User: My target is a DUF4174 domain-containing protein from Microbulbifer.

Target sequence: MKSLVFTTLCLLLAQAGNAEDEGMENLSPLQWQNRILLVRSPKAAPDAEHQLRAAETAISERHLLWFLITAEGIRTNHAGTVSKQFTPNILERYFADQGTNVVLIGKDGGVKARARSLDLEAIFSLIDSMPMRREEMRRQAE

Starting nanobody: EVQLVESGGGVVQPGGSLRLSCVASRIDIDLSPNAWYRQTPGNQRDWLATILDDGEIYYADSVKGRFTVSRDNAKNTVYLQMNSLRPEDTALYYCRDADGSYWGQGTLVTVSS

Co-folded model of the target and the binder:
């Protein structure tokens, strides 16, 4: 599949002529770097962005990136840009199930939780129960 | 054998309006996300809008305020109302059902004077 690998790289380069198409198209670049929280706003909580920004330290300690999907676009603590393909890819892959408004994705790229409402304490507790997170906390305490 | 059939395309002048329809068979249109895309020759399909099963709608920046999605479950149909059309909106328009990864055949919209 040499042409598919080369075509993928070339497609990214071929899209360089449109700056609005540059940027992250899906979550794959974040695998093994970050845990990811996808949040439909305001469905998941009317004040979701306020809650997320108020918990900045706890979020950062857990290597958690959040993406708030709103009618006005994506809001996030990710420093990079997202492409115009990001929103449809996220909606199609993670929000096809009825009643899902919050999705937690582990560093391995697997869905770890789905919920109707945003509950950050429950999310943090779930993250803290994971073997990789417990090892991270052990290394930090050294 | 799920089928999605788009219709309502045609030729309009700039500033005009069209309403596209996407009729589904063998699936209930309200049980999975439905989306509208468009494509010009030699380019990737551009996402326009997605309606989720709970009725919430997300729009691409390029069409916000001009295009409106609606759904009529009794007719098993999703609509795309296109207003203030521009020559740049000329494309083949597709609907998609995300749950089964189904696409329609497309309906052509041409905006020219």
């Amino acid at each position: 599949m040499k042409s598919l690998v080369f075509t993928t790289l070339c497609l990214l380069l071929a899209q360089a002529g449109n700056a609005e198409d540059e940027g992250m198209e899906n979550l794959s670049p974040l695998q093994w770097q970050n845990r990811i929280l996808l949040v439909r706003s305001p469905k998941a909580a009317p004040d979701a962005e306020h809650q997320l920004r108020a918990a900045e330290t706890a979020i950062s300690e857990r290597h958690l990136l959040w993406f708030l999907i709103t009618a006005e676009g994506i809001r996030t603590n990710h420093a990079g840009t997202v492409s115009k393909q990001f929103t449809p890819n996220i909606l199609e892959r993670y929000f096809a199930d009825q009643g899902t408004n919050v999705v937690l994705i582990g560093k391995d790229g697997g869905v770890k939780a789905r919920a109707r409402s945003l509950d950050l304490e429950a999310i943090f507790s779930l993250i803290d129960s994971m073997p990789m997170r417990r090892e991270e906390m052990r290394r930090q305490a050294e | 054998e799920v089928q999605l059939v788009e219709s309502g395309g045609g030729v309009v002048q700039p500033g005009g309006s069209l309403r596209l329809s996407c009729v589904a068979s063998r699936i209930d249109i309200d049980l999975s996300p439905n989306a509208w895309y468009r494509q010009t020759p030699g380019n990737q399909r551009d996402w326009l809008a997605t309606i989720l099963d709970d009725g919430e709608i997300y729009y691409a920046d390029s069409v916000k305020g001009r295009f409106t999605v609606s759904r009529d479950n009794a007719k098993n149909t999703v609509y795309l109302q296109m207003n203030s059309l521009r020559p740049e909106d000329t494309a083949l328009y597709y609907c998609r059902d995300a749950d089964g990864s189904y696409w329609g055949q497309g309906t052509l919209v041409t905006v020219s004077s």

Reply: All structures and binding outcomes here are computed predictions, unconfirmed by measurement.

User: The nanobody's Asp99 has no steady target contact. Would ordering D99N give me a better binder?

Reply: Yes, a better binder is predicted, and this mutant becomes the template for further changes. Asn99 makes no steady contact either, so contacts don't explain the gain.

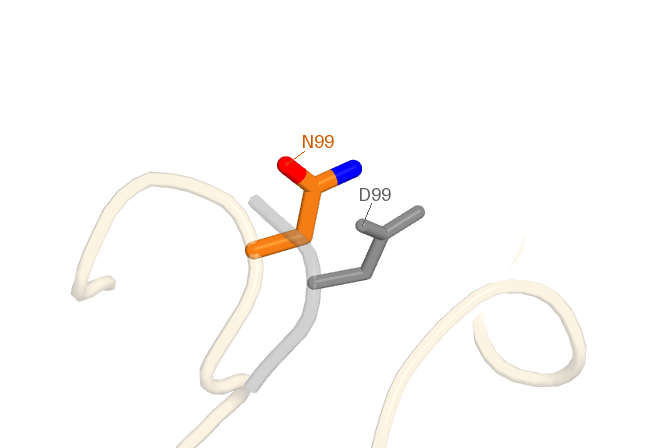
D99N, with the old side chain gray and the new orange; target residues, blue elsewhere, are too distant to be drawn. These views use one predicted model apiece and draw its polar contacts as dashes; only those that persist from model to model count as bonds in the text.

User: I'm worried Y58V+A98G might wreck binding. In CDR2, Tyr58 hydrogen-bonds to the target's Arg40 and lies against Ile69, Thr70 and Leu91; CDR3's Ala98 touches target Glu92. Should I be?

Reply: Yes, binding is predicted to worsen sharply, with no reliable pose. Losing tyrosine's contacts is a plausible cause, though the two changes aren't separated.

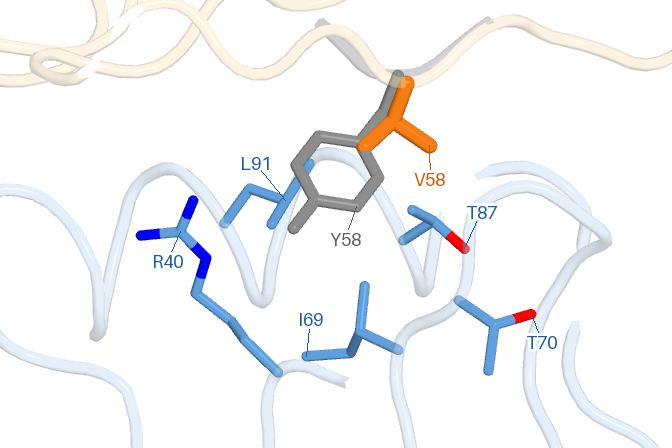
Y58V beside target Arg40, Ile69, Thr70 and Leu91.

User: CDR1's Pro33 rests against target Ala96. Predict the outcome of P33W on complex formation.

Reply: Complex formation is predicted to be strongly disfavoured. No dependable pose emerges, perhaps because tryptophan is too bulky for this spot.

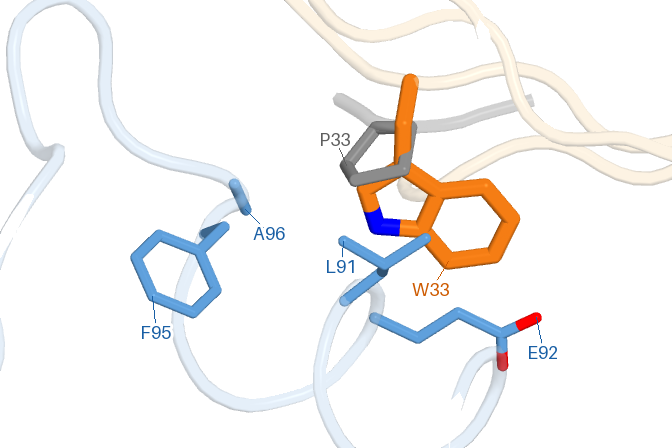
P33W beside target Leu91, Glu92, Phe95 and Ala96.

User: CDR3's Arg96 lies against target Glu92 and forms a salt bridge with it. Would R96Y give me a better binder?

Reply: No, a much worse one is predicted. Tyr96 still touches Glu92, and the nanobody's Tyr37 gains a hydrogen bond to it, but apparently neither replaces the charge pairing.

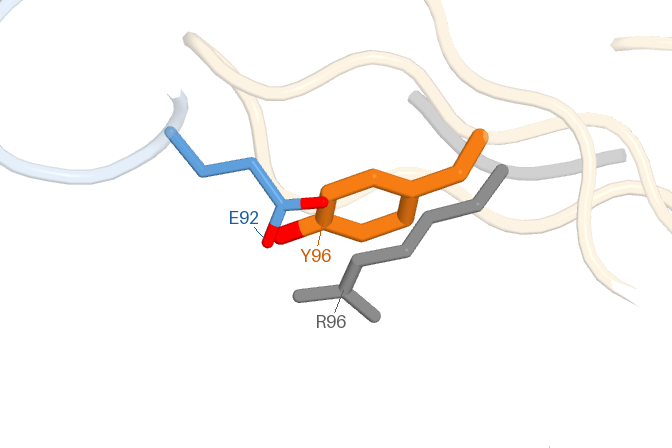
R96Y beside target Glu92.

User: CDR2's Asp53 touches target Gln98 and hydrogen-bonds to its backbone, while the nanobody's Ala98 meets target Glu92. Should I worry about D53R+A98L?

Reply: No, it is expected to enhance binding, and both changes join the template. Arg53 touches Gln98 without the hydrogen bond, and Leu98 rests on Glu92. Leucine may cover more surface, or arginine may suit the nearby target Asp97, but neither can be credited alone.

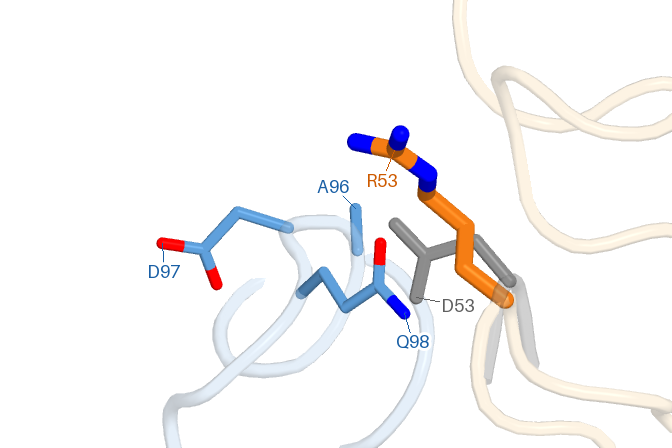
D53R beside target Ala96, Asp97 and Gln98.

User: CDR2's Leu52 nestles against target Arg40, Leu91 and Phe95, and CDR3's Leu98 against Glu92. How does L52H+L98E affect complex formation?

Reply: It is predicted to be heavily disfavoured, leaving the pose uncertain. Histidine may be too polar for that largely hydrophobic patch, and glutamate may repel Glu92.

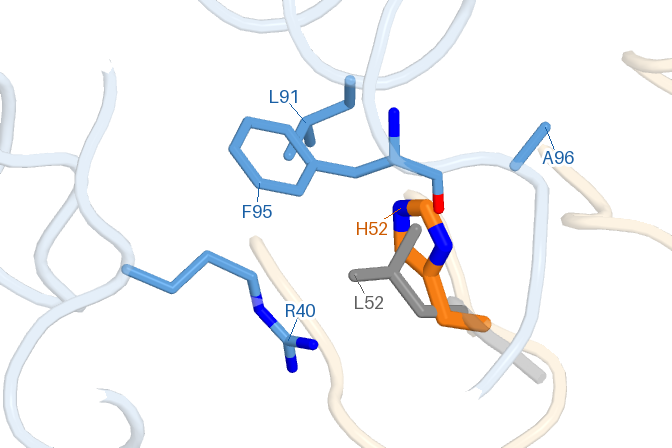
L52H overlaid on the template's pose, with target Arg40, Leu91 and Phe95.

User: The template's Pro33 contacts target Ala96, which its Asn99 just grazes. Would ordering P33M+N99V improve my binder?

Reply: No, predicted binding is far worse. Met33 still meets Ala96, Val99 has no steady contact, and the nanobody's Arg53 gains a hydrogen bond to Ala96's backbone. These contacts don't explain the drop, though methionine may crowd the site.

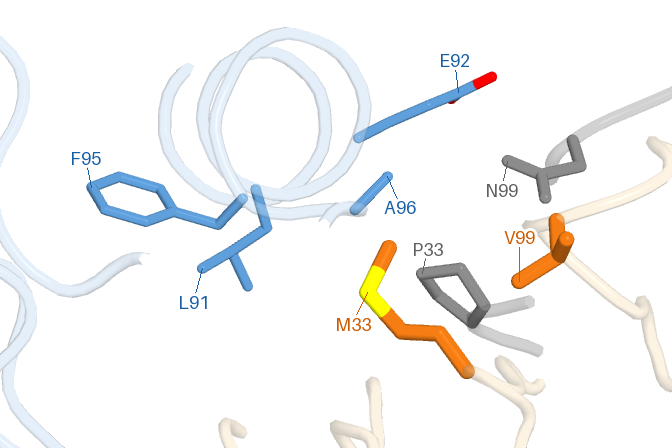
P33M+N99V beside target Glu92, Phe95 and Ala96.

User: Y58M replaces the tyrosine touching target Arg40, Ile69, Thr70 and Leu91. Could that wreck binding?

Reply: Yes, binding is predicted to weaken greatly. Met58 keeps only Ile69 and Leu91, the pose shifts, and the nanobody's Leu52 loses target Leu91. Hydrophobicity alone seems insufficient without tyrosine's ring and hydrogen bond.

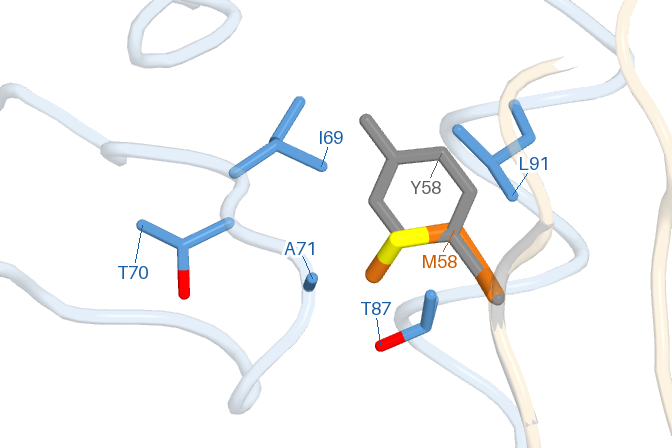
Y58M, with the template overlaid on the new pose, beside target Ile69, Thr70 and Leu91.

User: The nanobody's Pro33 touches target Ala96, and CDR3's Ser101 has no steady partner. Predict the outcome of P33S+S101R.

Reply: Complex formation is predicted to be favoured, making this the template. Ser33 stays against Ala96, both it and the nanobody's Asn99 now hydrogen-bond to Ala96's backbone, and Arg101 brushes target Glu92. Serine can donate a hydrogen bond where proline cannot, which may help, although arginine's charge could contribute too.

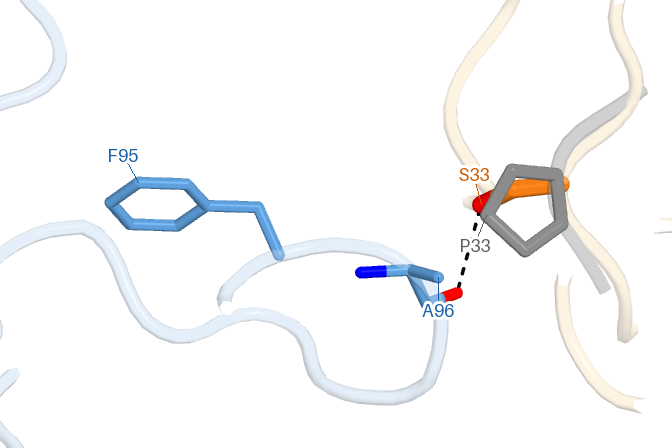
P33S beside target Phe95 and Ala96.

User: Given Asn99's hydrogen bond to the backbone of target Ala96, would N99K give me a better binder?

Reply: No, an equivalent one is predicted, so the template keeps Asn99. Lys99 finds no steady contact, suggesting that this hydrogen bond is dispensable.

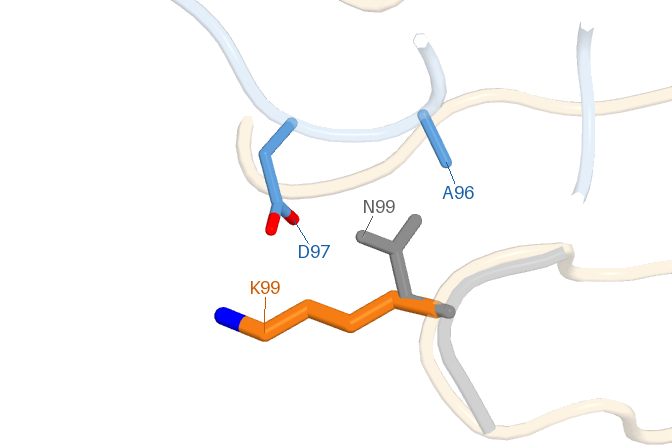
N99K beside target Ala96 and Asp97.

User: In CDR2, Leu52 touches target Arg40, Leu91 and Phe95, while Asp54 forms salt bridges with target Arg40 and Lys43. Should L52D+D54E worry me?

Reply: Yes, modelled binding deteriorates badly, and the nanobody has no trustworthy placement. Burying aspartate against hydrophobic residues is probably costly, and the longer glutamate might misalign the salt bridges.

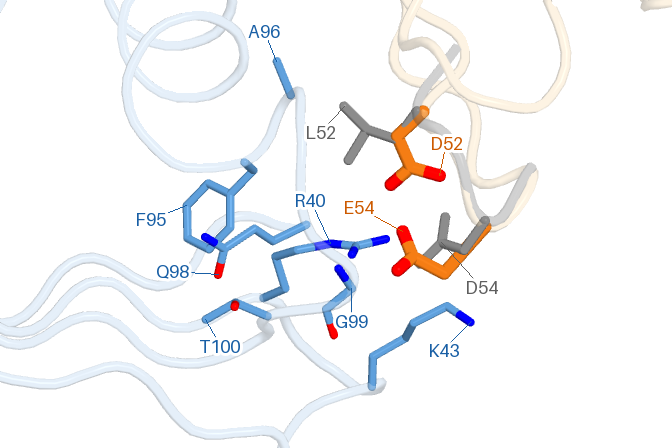
L52D+D54E overlaid on the template's pose, with target Arg40, Lys43 and Phe95.

User: The nanobody's Arg96 pairs with target Glu92. What does R96K do to complex formation?

Reply: It is predicted to leave it essentially unaffected, and Arg96 stays. Lys96 preserves the salt bridge, so positive charge seems to matter more than arginine's shape.

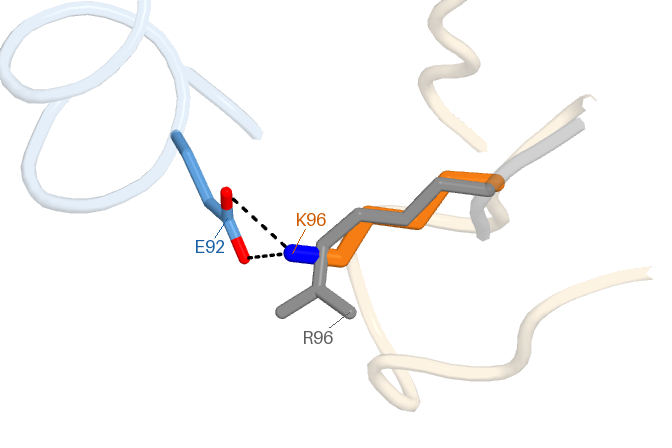
R96K beside target Glu92.

User: The template's Arg53 skims target Ala96 and Gln98, and its Arg96 bridges to target Glu92. Would ordering R53D+R96I get me a better binder?

Reply: No, a worse one is expected. Asp53 lies against Gln98 and regains the backbone hydrogen bond, but Ile96 has no steady contact. The lost salt bridge is a likely cause, as with R96Y, though the reversal at 53 may share the blame.

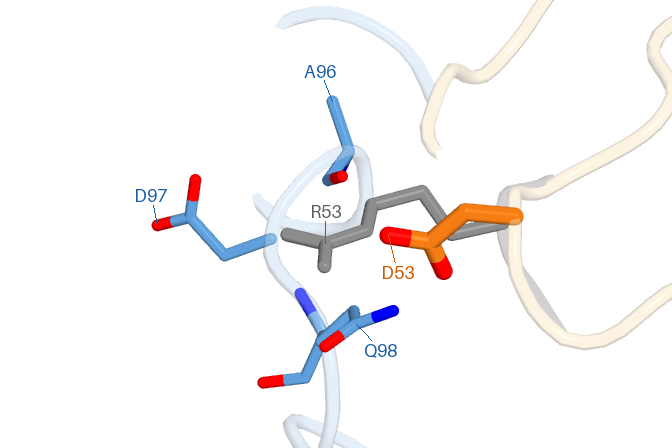
R53D beside target Ala96, Asp97 and Gln98.

User: R53F+Y58E replaces that lightly touching Arg53 and the tyrosine contacting target Arg40, Ile69, Thr70 and Leu91. Should I be concerned?

Reply: Yes, binding is predicted to fall steeply, with no convincing pose. Glutamate probably cannot cover Ile69 and Leu91 as an aromatic ring does; phenylalanine's own effect is unknown.

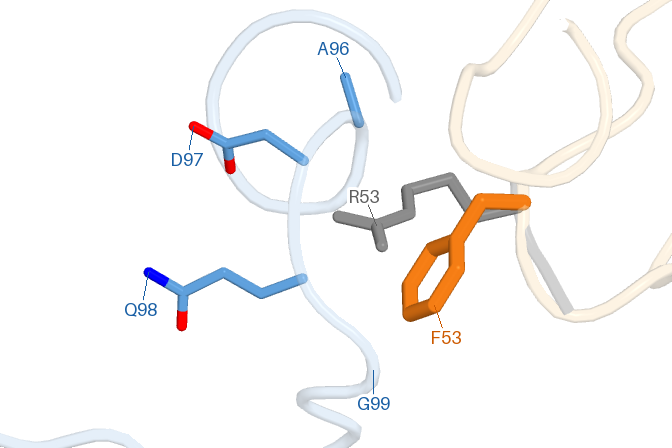
R53F overlaid on the template's pose, with target Ala96, Asp97 and Gln98.

User: Predict the outcome of Y58T, which replaces the same tyrosine, hydrogen-bonded to target Arg40.

Reply: Complex formation is predicted to be strongly disfavoured, and the pose is unresolved. Threonine has a hydroxyl but is probably too short to reach Arg40 or fill the ring's space.

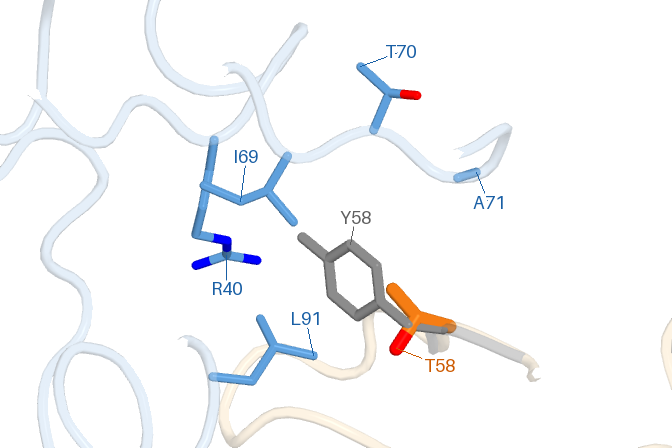
Y58T overlaid on the template's pose, with target Arg40, Ile69, Thr70 and Leu91.

User: The nanobody's Leu52 sits against target Arg40, Leu91 and Phe95, and its Asn99 hydrogen-bonds to target Ala96. Would L52Y+N99L be an improvement?

Reply: No, a far worse binder is predicted, without a reliable pose. Since N99K tolerates losing that hydrogen bond, crowding by Tyr52 seems the likelier cause, though it isn't isolated.

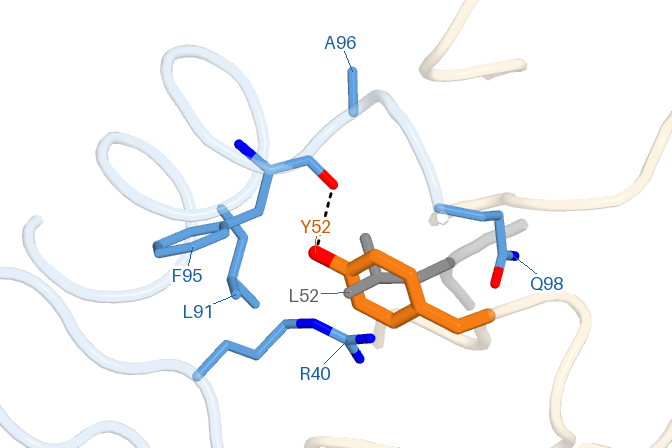
L52Y beside target Arg40, Leu91 and Phe95.

User: Which design comes out best?

Reply: The template carrying P33S+D53R+A98L+D99N+S101R, which has a confidently modelled interface and is predicted to bind far better than the starting nanobody.

Its sequence: EVQLVESGGGVVQPGGSLRLSCVASRIDIDLSSNAWYRQTPGNQRDWLATILRDGEIYYADSVKGRFTVSRDNAKNTVYLQMNSLRPEDTALYYCRDLNGRYWGQGTLVTVSS

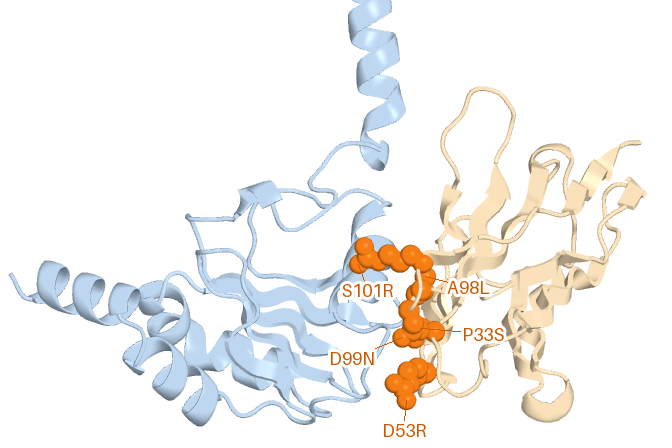
The whole final complex, with the target pale blue, the nanobody pale orange and the changed side chains as orange spheres.

User: What does this target want from a binder?

Reply: The predictions favour a CDR2 fitted around the target's Arg40 and Leu91: tyrosine at 58 for its ring and hydrogen bond, and a medium hydrophobic side chain like leucine at 52. In CDR3, they favour arginine or lysine at 96 to pair with target Glu92. Position 33 seems to need a small residue, with serine able to bond to the backbone of target Ala96.

The nanobody's Asp54 and Glu56 add salt bridges to target Arg40, and its Trp47, Thr50 and Lys64 extend the interface, though none is tested alone. Its Arg53, Leu98 and Arg101 accompany predicted gains only in paired changes, while position 99 takes asparagine or lysine.

The predictions argue against bulk at 33, losing the ring at 58, removing the positive charge at 96 and, judging from paired changes, polar or larger residues at 52.